# Side-chain swaps in a minibinder against BAF

The starting design is an 88-residue, four-helix minibinder modelled against BAF nuclear assembly factor 1 from Osteoglossocephalai. Nothing here is measured: structures and outcomes alike are computational predictions.

Starting design: GDDLVDELQEIFKEQKENDEVAEVLEEVFEDIKEEMRERNKENPKKAEAREETFLQILKFFKDVLENAKEDQPPLFRKAIKKLKRKRS

Target: MSSTSQKHKDFVAEPMGEKKVTALAGIGDALGKRLEDKGFDKAYVVLGQFLVLKKDEELFRDWLKDTCSANSKQQGDCYGCLREWCDSFL

Binder helices 2, 3 and 4 sit around a largely hydrophobic target helix running from Tyr44 to Leu53. Helices 2 and 3 also meet the target's C-terminus, while lysines on helix 4 pair with target Asp56, Glu58 and Asp66.

Each candidate is made from the parent, the best design so far, and compared with it. Residues belong to the binder unless marked as the target's.

## Lys86→Arg

Lys86 lies against target Leu59 and forms salt bridges with target Asp56 and Glu58. With arginine, predicted affinity is flat, and the parent stays. Arg86 keeps these partners except target Glu58, so preserving the positive charge may be enough.

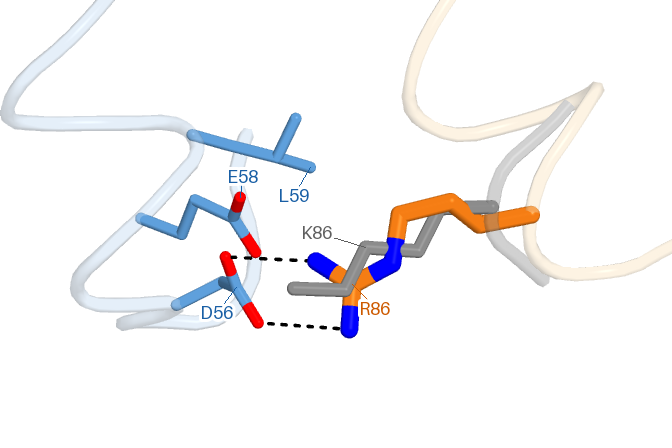
Lys86→Arg is shown with the old side chain in gray, the new one in orange, and target Asp56, Glu58 and Leu59 in blue. In every panel, a dashed line is a polar contact in that particular model; the text goes by what most predictions agree on, which may be fewer bonds.

## Leu75→Lys, Phe76→Tyr and Ala79→Met

On helix 4, Leu75 touches target Lys38, Phe76 meets target Phe40 and Gln49, and Ala79 meets target Leu53. The swaps likely make the binder neither tighter nor looser and are not kept. Tyr76 hydrogen-bonds to target Gln49 and Met79 reaches target Trp63, gains perhaps offset by placing Lys75 near the equally positive target Lys38.

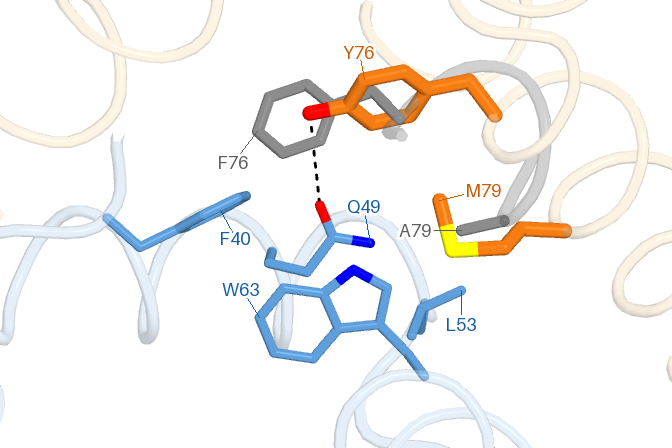
Ala79→Met and Phe76→Tyr appear with target Phe40, Gln49, Leu53 and Trp63.

## Glu35→Asn and Pro73→Val

Glu35 on helix 2 grazes target Lys55, and Pro73 on helix 4 has no lasting target contact. The pair is predicted to be a large improvement and becomes the parent. Neither new side chain does much at the interface, although Ala49 and Arg50 now reach target Phe89, and Arg39 rests on target Asp87. Removing a proline may steady helix 4, but neither swap is tested alone.

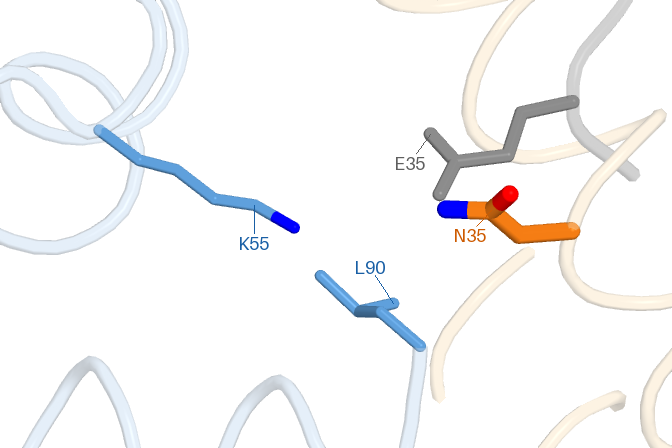
Glu35→Asn appears with target Lys55 and Leu90.

## Arg39→Tyr

Arg39 on helix 2 hydrogen-bonds to the backbone of target Cys86 and Asp87 and touches target Leu90. With tyrosine, interaction is expected to be strongly disfavoured, so arginine stays. Tyr39 loses the bond to target Cys86, along with a positive charge that probably suits the target's acidic C-terminal end.

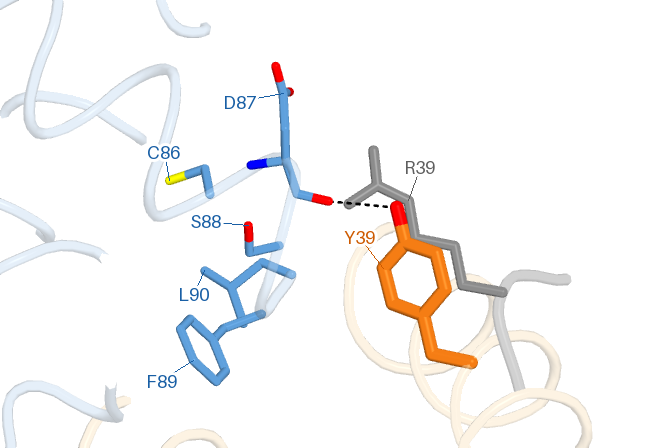
Arg39→Tyr is drawn beside target Cys86 through Leu90.

## Val24→Ala and Gln56→Leu

Val24 on helix 2 brushes target Val52. Gln56 on helix 3 bonds to the backbone of target Gly17 and rests on target Tyr44. In the model, this candidate engages the target far less tightly than the parent, and it is dropped. Ala24 falls out of contact, while Leu56 lies against target Gly17, Glu18 and Tyr44 without the hydrogen bond. Their effects cannot be separated here.

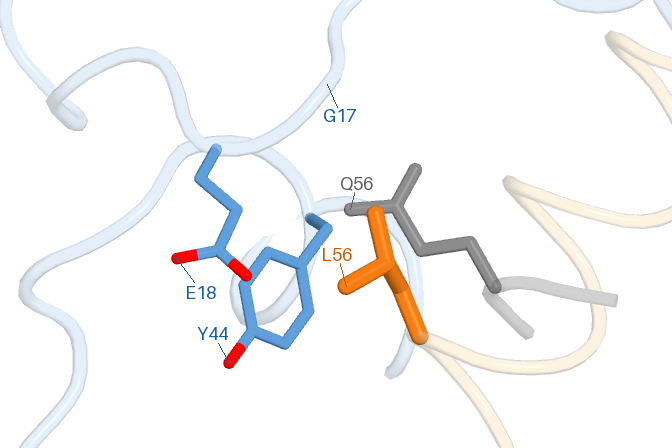
Gln56→Leu appears with target Gly17, Glu18 and Tyr44.

## Arg39→Lys and Phe76→Ala

Arg39 holds the target's C-terminal backbone, and Phe76 covers target Gly48, Gln49 and Val52. Predicted affinity goes down, and the parent stays. Lys39 keeps the charge but loses the bond to target Cys86, and Ala76 only skims target Gln49. Either reduced hydrogen bonding or lost hydrophobic bulk could be responsible.

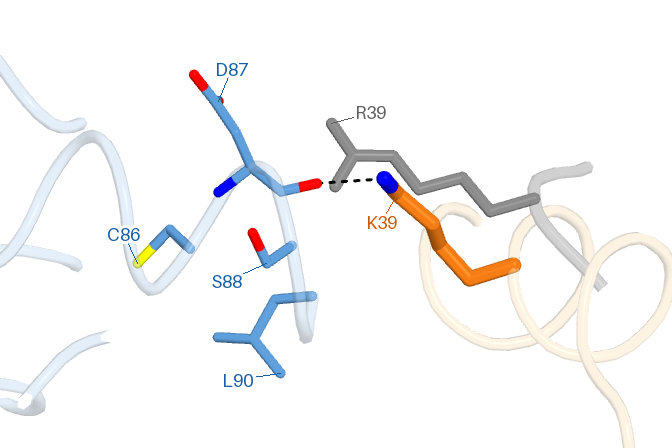
Arg39→Lys is shown with target Cys86, Asp87, Ser88 and Leu90.

## Ala79→Leu

Ala79 sets its methyl group against target Leu53. Leucine is predicted to make a much looser binder and is not kept. It adds contacts with target Gln49, Val52 and Trp63, but Phe76 leaves target Gly48 and Ile80 leaves target Val52. The branched side chain may crowd its neighbours off the surface.

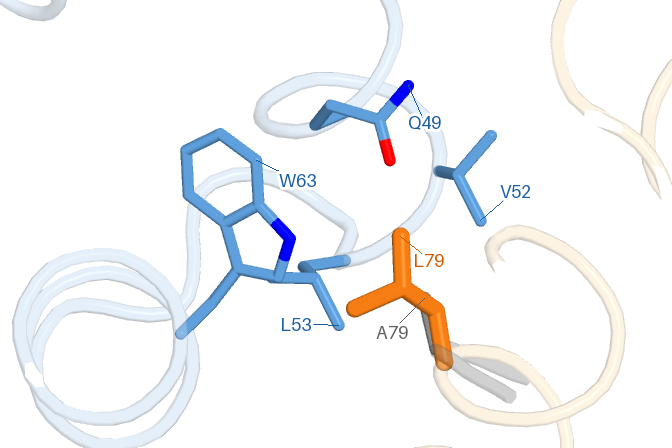
Ala79→Leu appears among target Gln49, Val52, Leu53 and Trp63.

## Ala79→Val

The same alanine facing target Leu53 becomes valine. This is likely a large setback, and alanine stays. Val79 gains no partner, while Ile57 loses target Leu90 and Phe60 loses target Tyr44. Branching close to the backbone suits helices poorly and may disturb how the binder sits.

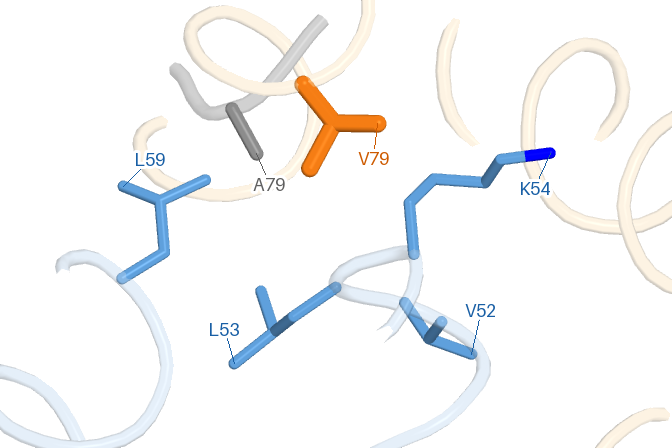
Ala79→Val is shown with target Val52, Leu53, Lys54 and Leu59, the old binder overlaid on the new pose.

## Asp31→Gln and Leu83→Met

Asp31 on helix 2 forms a salt bridge with target Lys54, and Leu83 on helix 4 touches target Lys54 and Leu59. Interaction is computed to be strongly disfavoured, and both swaps are dropped. Met83 keeps its partners and adds target Leu53, but neutral Gln31 hardly reaches the lysine. The missing charge pair is a plausible cause, though it is not isolated.

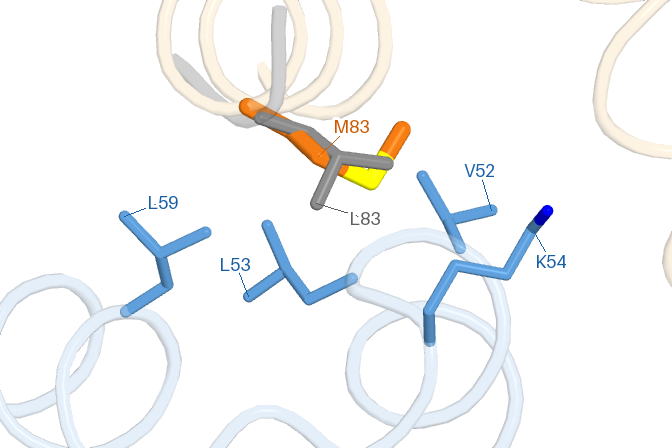
Leu83→Met appears with target Val52, Leu53, Lys54 and Leu59.

## Arg50→Leu, Phe60→Asn and Leu83→Ile

On helix 3, Arg50 meets target Phe89 and Phe60 covers target Tyr44 and Val45, while Leu83 on helix 4 touches target Lys54 and Leu59. This candidate is predicted to engage far less tightly than the parent, which stays. Leu50 adds target Pro15 and Trp85, Ile83 trades target Lys54 for Leu53, and the Asp31 salt bridge disappears. Small, polar Asn60 gives up nearly all the ring's packing, which may be part of the cost.

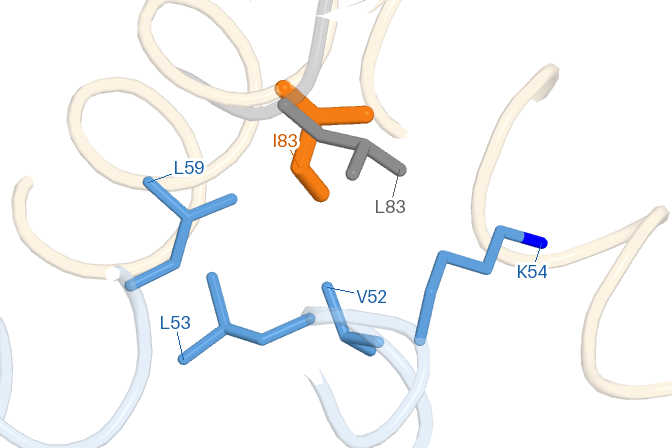
Leu83→Ile is drawn beside target Val52, Leu53, Lys54 and Leu59.

## Gln56→Gly

Gln56 spans target Gly17 and Tyr44. With glycine, predicted affinity falls sharply, and the swap is discarded. Only a faint contact with target Tyr44 remains. The position probably needs a side chain to fill the space, and glycine may also loosen helix 3.

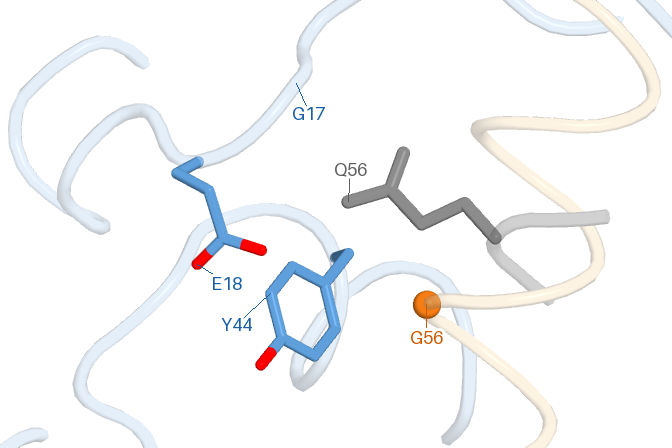
Gln56→Gly appears with target Gly17, Glu18 and Tyr44.

## Gln56→Asn and Ile57→Gly

Gln56 bonds to target Gly17, and its neighbour Ile57 rests on target Leu47 and Leu90. The pair is expected to make a much looser binder and is dropped. The model cannot place this candidate reliably, so no new contacts can be read. Shortening adjacent side chains may undermine helix 3's hold.

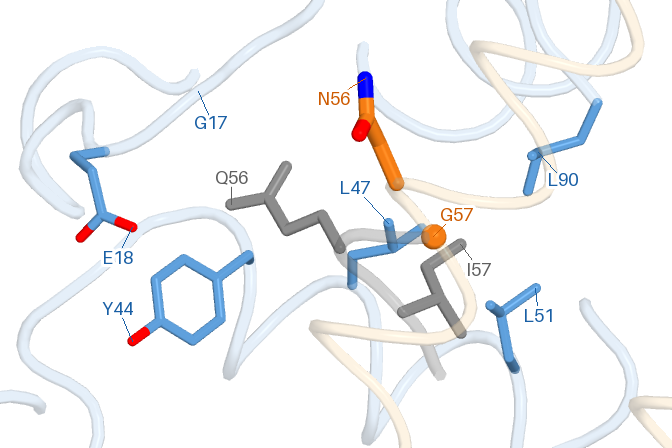
Gln56→Asn and Ile57→Gly are shown with target Gly17, Glu18, Tyr44, Leu47, Leu51 and Leu90.

## Val24→Arg, Ile32→Thr and Leu83→Asp

Val24 grazes target Val52, Ile32 on helix 2 grazes target Leu51 and Leu90, and Leu83 lies against target Lys54 and Leu59. The combination is likely a large setback, and the parent stays. Arg24 bonds to the backbone of target Val52 but brings positive charge beside target Lys54, whose bridge to Asp31 is lost. Thr32 makes little contact, and Asp83 sets a charge against hydrophobic target Leu59. Both new charges look poorly placed.

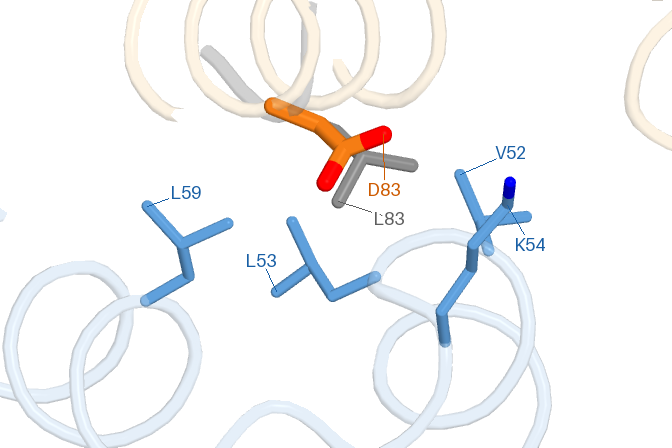
Leu83→Asp appears with target Val52, Leu53, Lys54 and Leu59.

## Val28→Thr

Val28 on helix 2 touches target Leu51. With threonine, interaction is predicted to be favoured, and this candidate becomes the parent. Thr28 keeps that contact, adds target Val52 and hydrogen-bonds to target Lys54. A valine-like shape carrying a hydroxyl seems to suit this border between hydrophobic and charged surface.

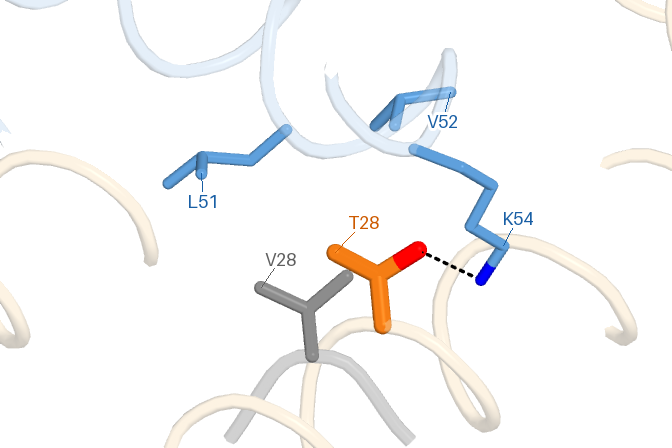
Val28→Thr is shown with target Leu51, Val52 and Lys54.

## Phe60→Ile and Lys86→Tyr

Phe60 now sits over target Val45 and Gly48, and Lys86 pairs with target Asp56 and Glu58. The modelled candidate engages far less tightly than the parent and is set aside. Ile60 touches only target Tyr44, and Tyr86 only target Leu59. The lost ring packing and lost salt bridges could both contribute.

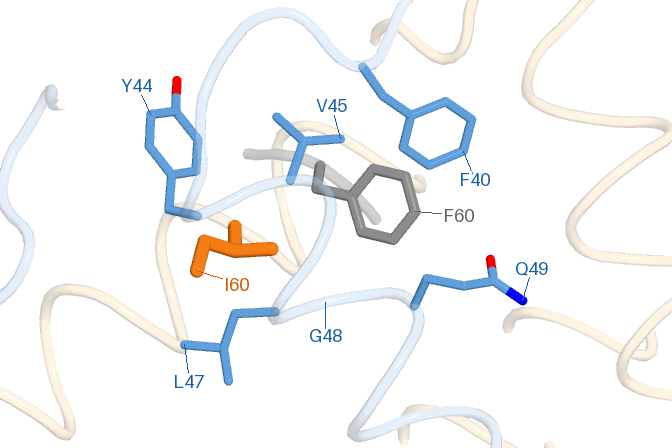
Phe60→Ile appears among target Phe40, Tyr44, Val45, Leu47, Gly48 and Gln49.

## Ile57→Glu, Phe61→Met and Asp71→Asn

On helix 3, Ile57 contacts target Leu47, Gly48 and Leu51, and Phe61 meets target Val52. Asp71 on helix 4 touches target Lys38. Computed affinity drops steeply, and the parent stays. Glu57 bonds to the backbone of target Gly48 but puts a charge between the leucines, which is probably costly. Met61 loses contact, Asn71 keeps its partner, and Thr28 loses its hydrogen bond.

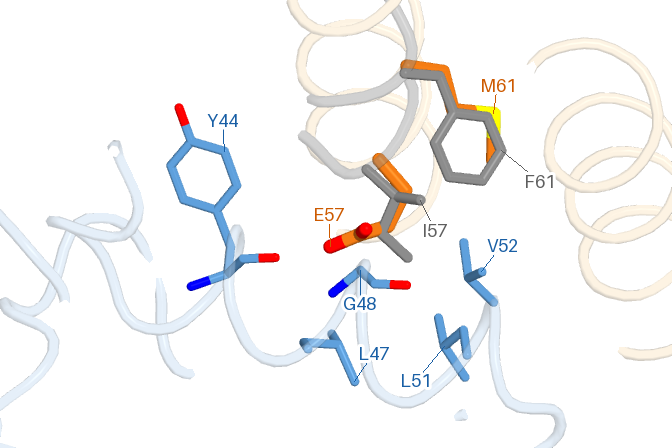
Ile57→Glu and Phe61→Met are drawn with target Tyr44, Leu47, Gly48, Leu51 and Val52.

## Gln9→Glu, Gln56→Leu and Phe76→Ile

Gln9 on helix 1 is off the interface, Gln56 hydrogen-bonds to target Gly17 and Glu18, and Phe76 rests on target Gln49 and Val52. Together the swaps are predicted to make a tighter binder, which becomes the parent. Glu9 stays out of contact, Leu56 covers target Gly17, Glu18 and Tyr44, and Ile76 meets target Phe40. Lys69 also gains a salt bridge with target Asp41, and Ala79 reaches target Trp63, suggesting a better overall fit. Leu56 also occurs in the poorly faring Val24→Ala candidate, so the accompanying changes seem to matter.

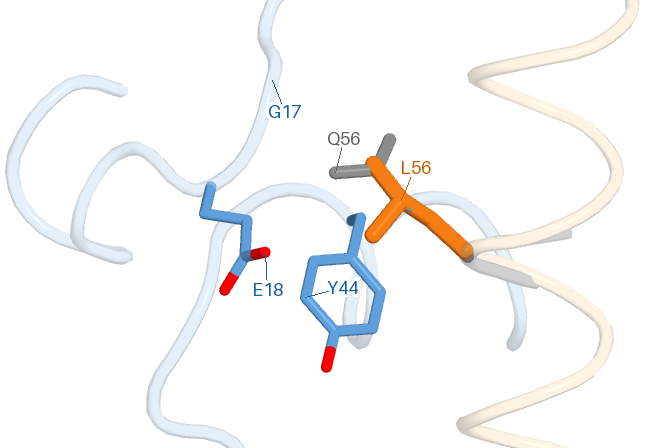
Gln56→Leu is shown beside target Gly17, Glu18 and Tyr44.

## Lys46→Tyr, Lys78→Arg and Ala79→Val

Loop residue Lys46 bonds to the backbone of target Ser88. On helix 4, Lys78 pairs with target Asp66 and Ala79 touches target Leu53 and Trp63. The set is likely a setback and is not kept. The binder shifts: Tyr46 meets target Phe89, Arg78 pairs with target Asp62, and Val79 loses target Trp63. Valine is a reasonable suspect, given its result alone.

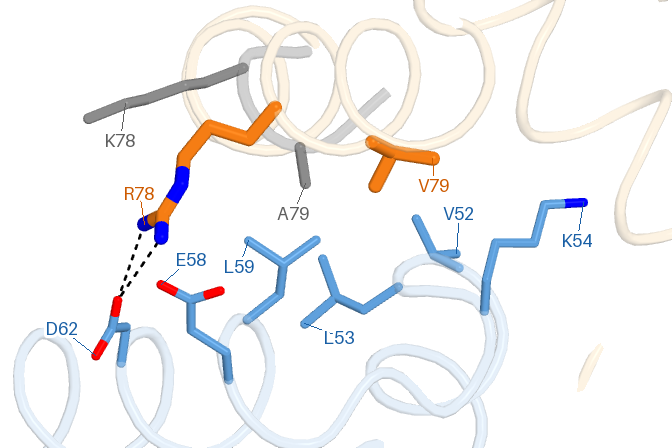
Ala79→Val and Lys78→Arg appear with target Leu53, Glu58, Leu59 and Asp62, the old binder overlaid on the new pose.

## Lys46→His

Lys46, with its bond to target Ser88, is now swapped alone. Interaction is expected to be essentially unaffected, and the parent stays. His46 exchanges that bond for packing against target Phe89, apparently an even trade.

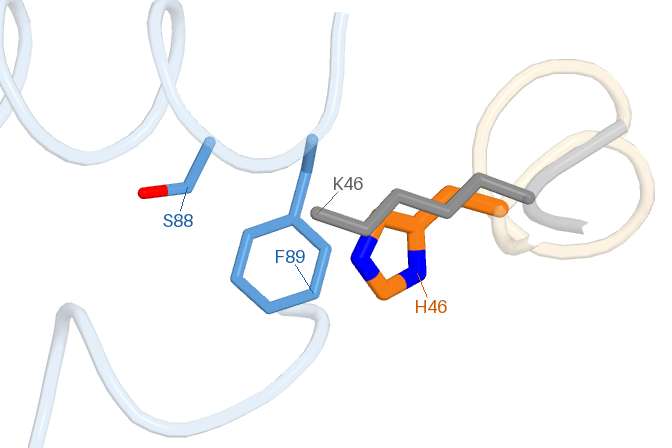
Lys46→His is drawn with target Ser88 and Phe89.

## The resulting design

The best design is the Gln9→Glu, Gln56→Leu and Phe76→Ile candidate, which inherits Glu35→Asn, Pro73→Val and Val28→Thr. It is predicted to bind far better than the starting design, and its interface is modelled with confidence.

Final design: GDDLVDELEEIFKEQKENDEVAEVLEETFEDIKENMRERNKENPKKAEAREETFLLILKFFKDVLENAKEDQVPLIRKAIKKLKRKRS

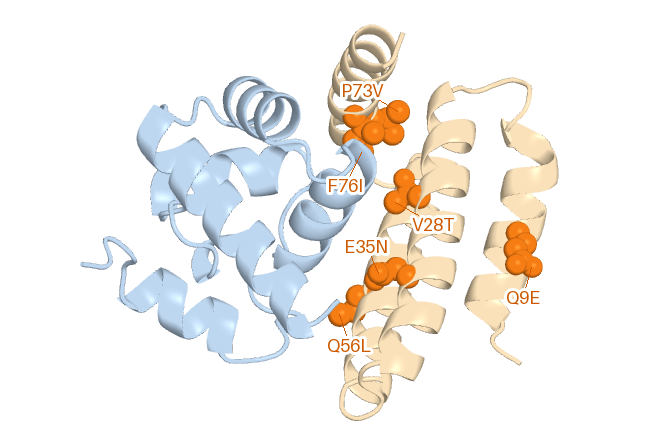
The final complex shows the target in pale blue and the binder in pale orange, with side chains that differ from the start as orange spheres.

## What this target wants from a binder

The predictions favour hydrophobic cover over the central target helix and its surroundings: aliphatic side chains at binder positions 57 and 83, and aromatic rings at 60 and 61. This evidence comes from combined swaps. Position 56 accommodates glutamine or, in the right company, leucine, and position 76 accommodates a sizeable side chain such as phenylalanine or isoleucine. Alanine is the safest choice at 79, where leucine and valine fare badly, although unbranched methionine is tolerated in one combination.

Around that core, the predictions favour matched polar groups: Thr28 and Asp31 facing target Lys54, Arg39 on the target's C-terminal backbone, and positive charges at 78, 82 and 86 along the target's acidic patch. Asn35 and Val73 are worth keeping together despite making little direct contact.

The models argue against glycine in helix 3, charges on hydrophobic surface and swaps that give up a residue's charge pairing. Extra contacts from a larger side chain are no guarantee of gain when its neighbours lose theirs.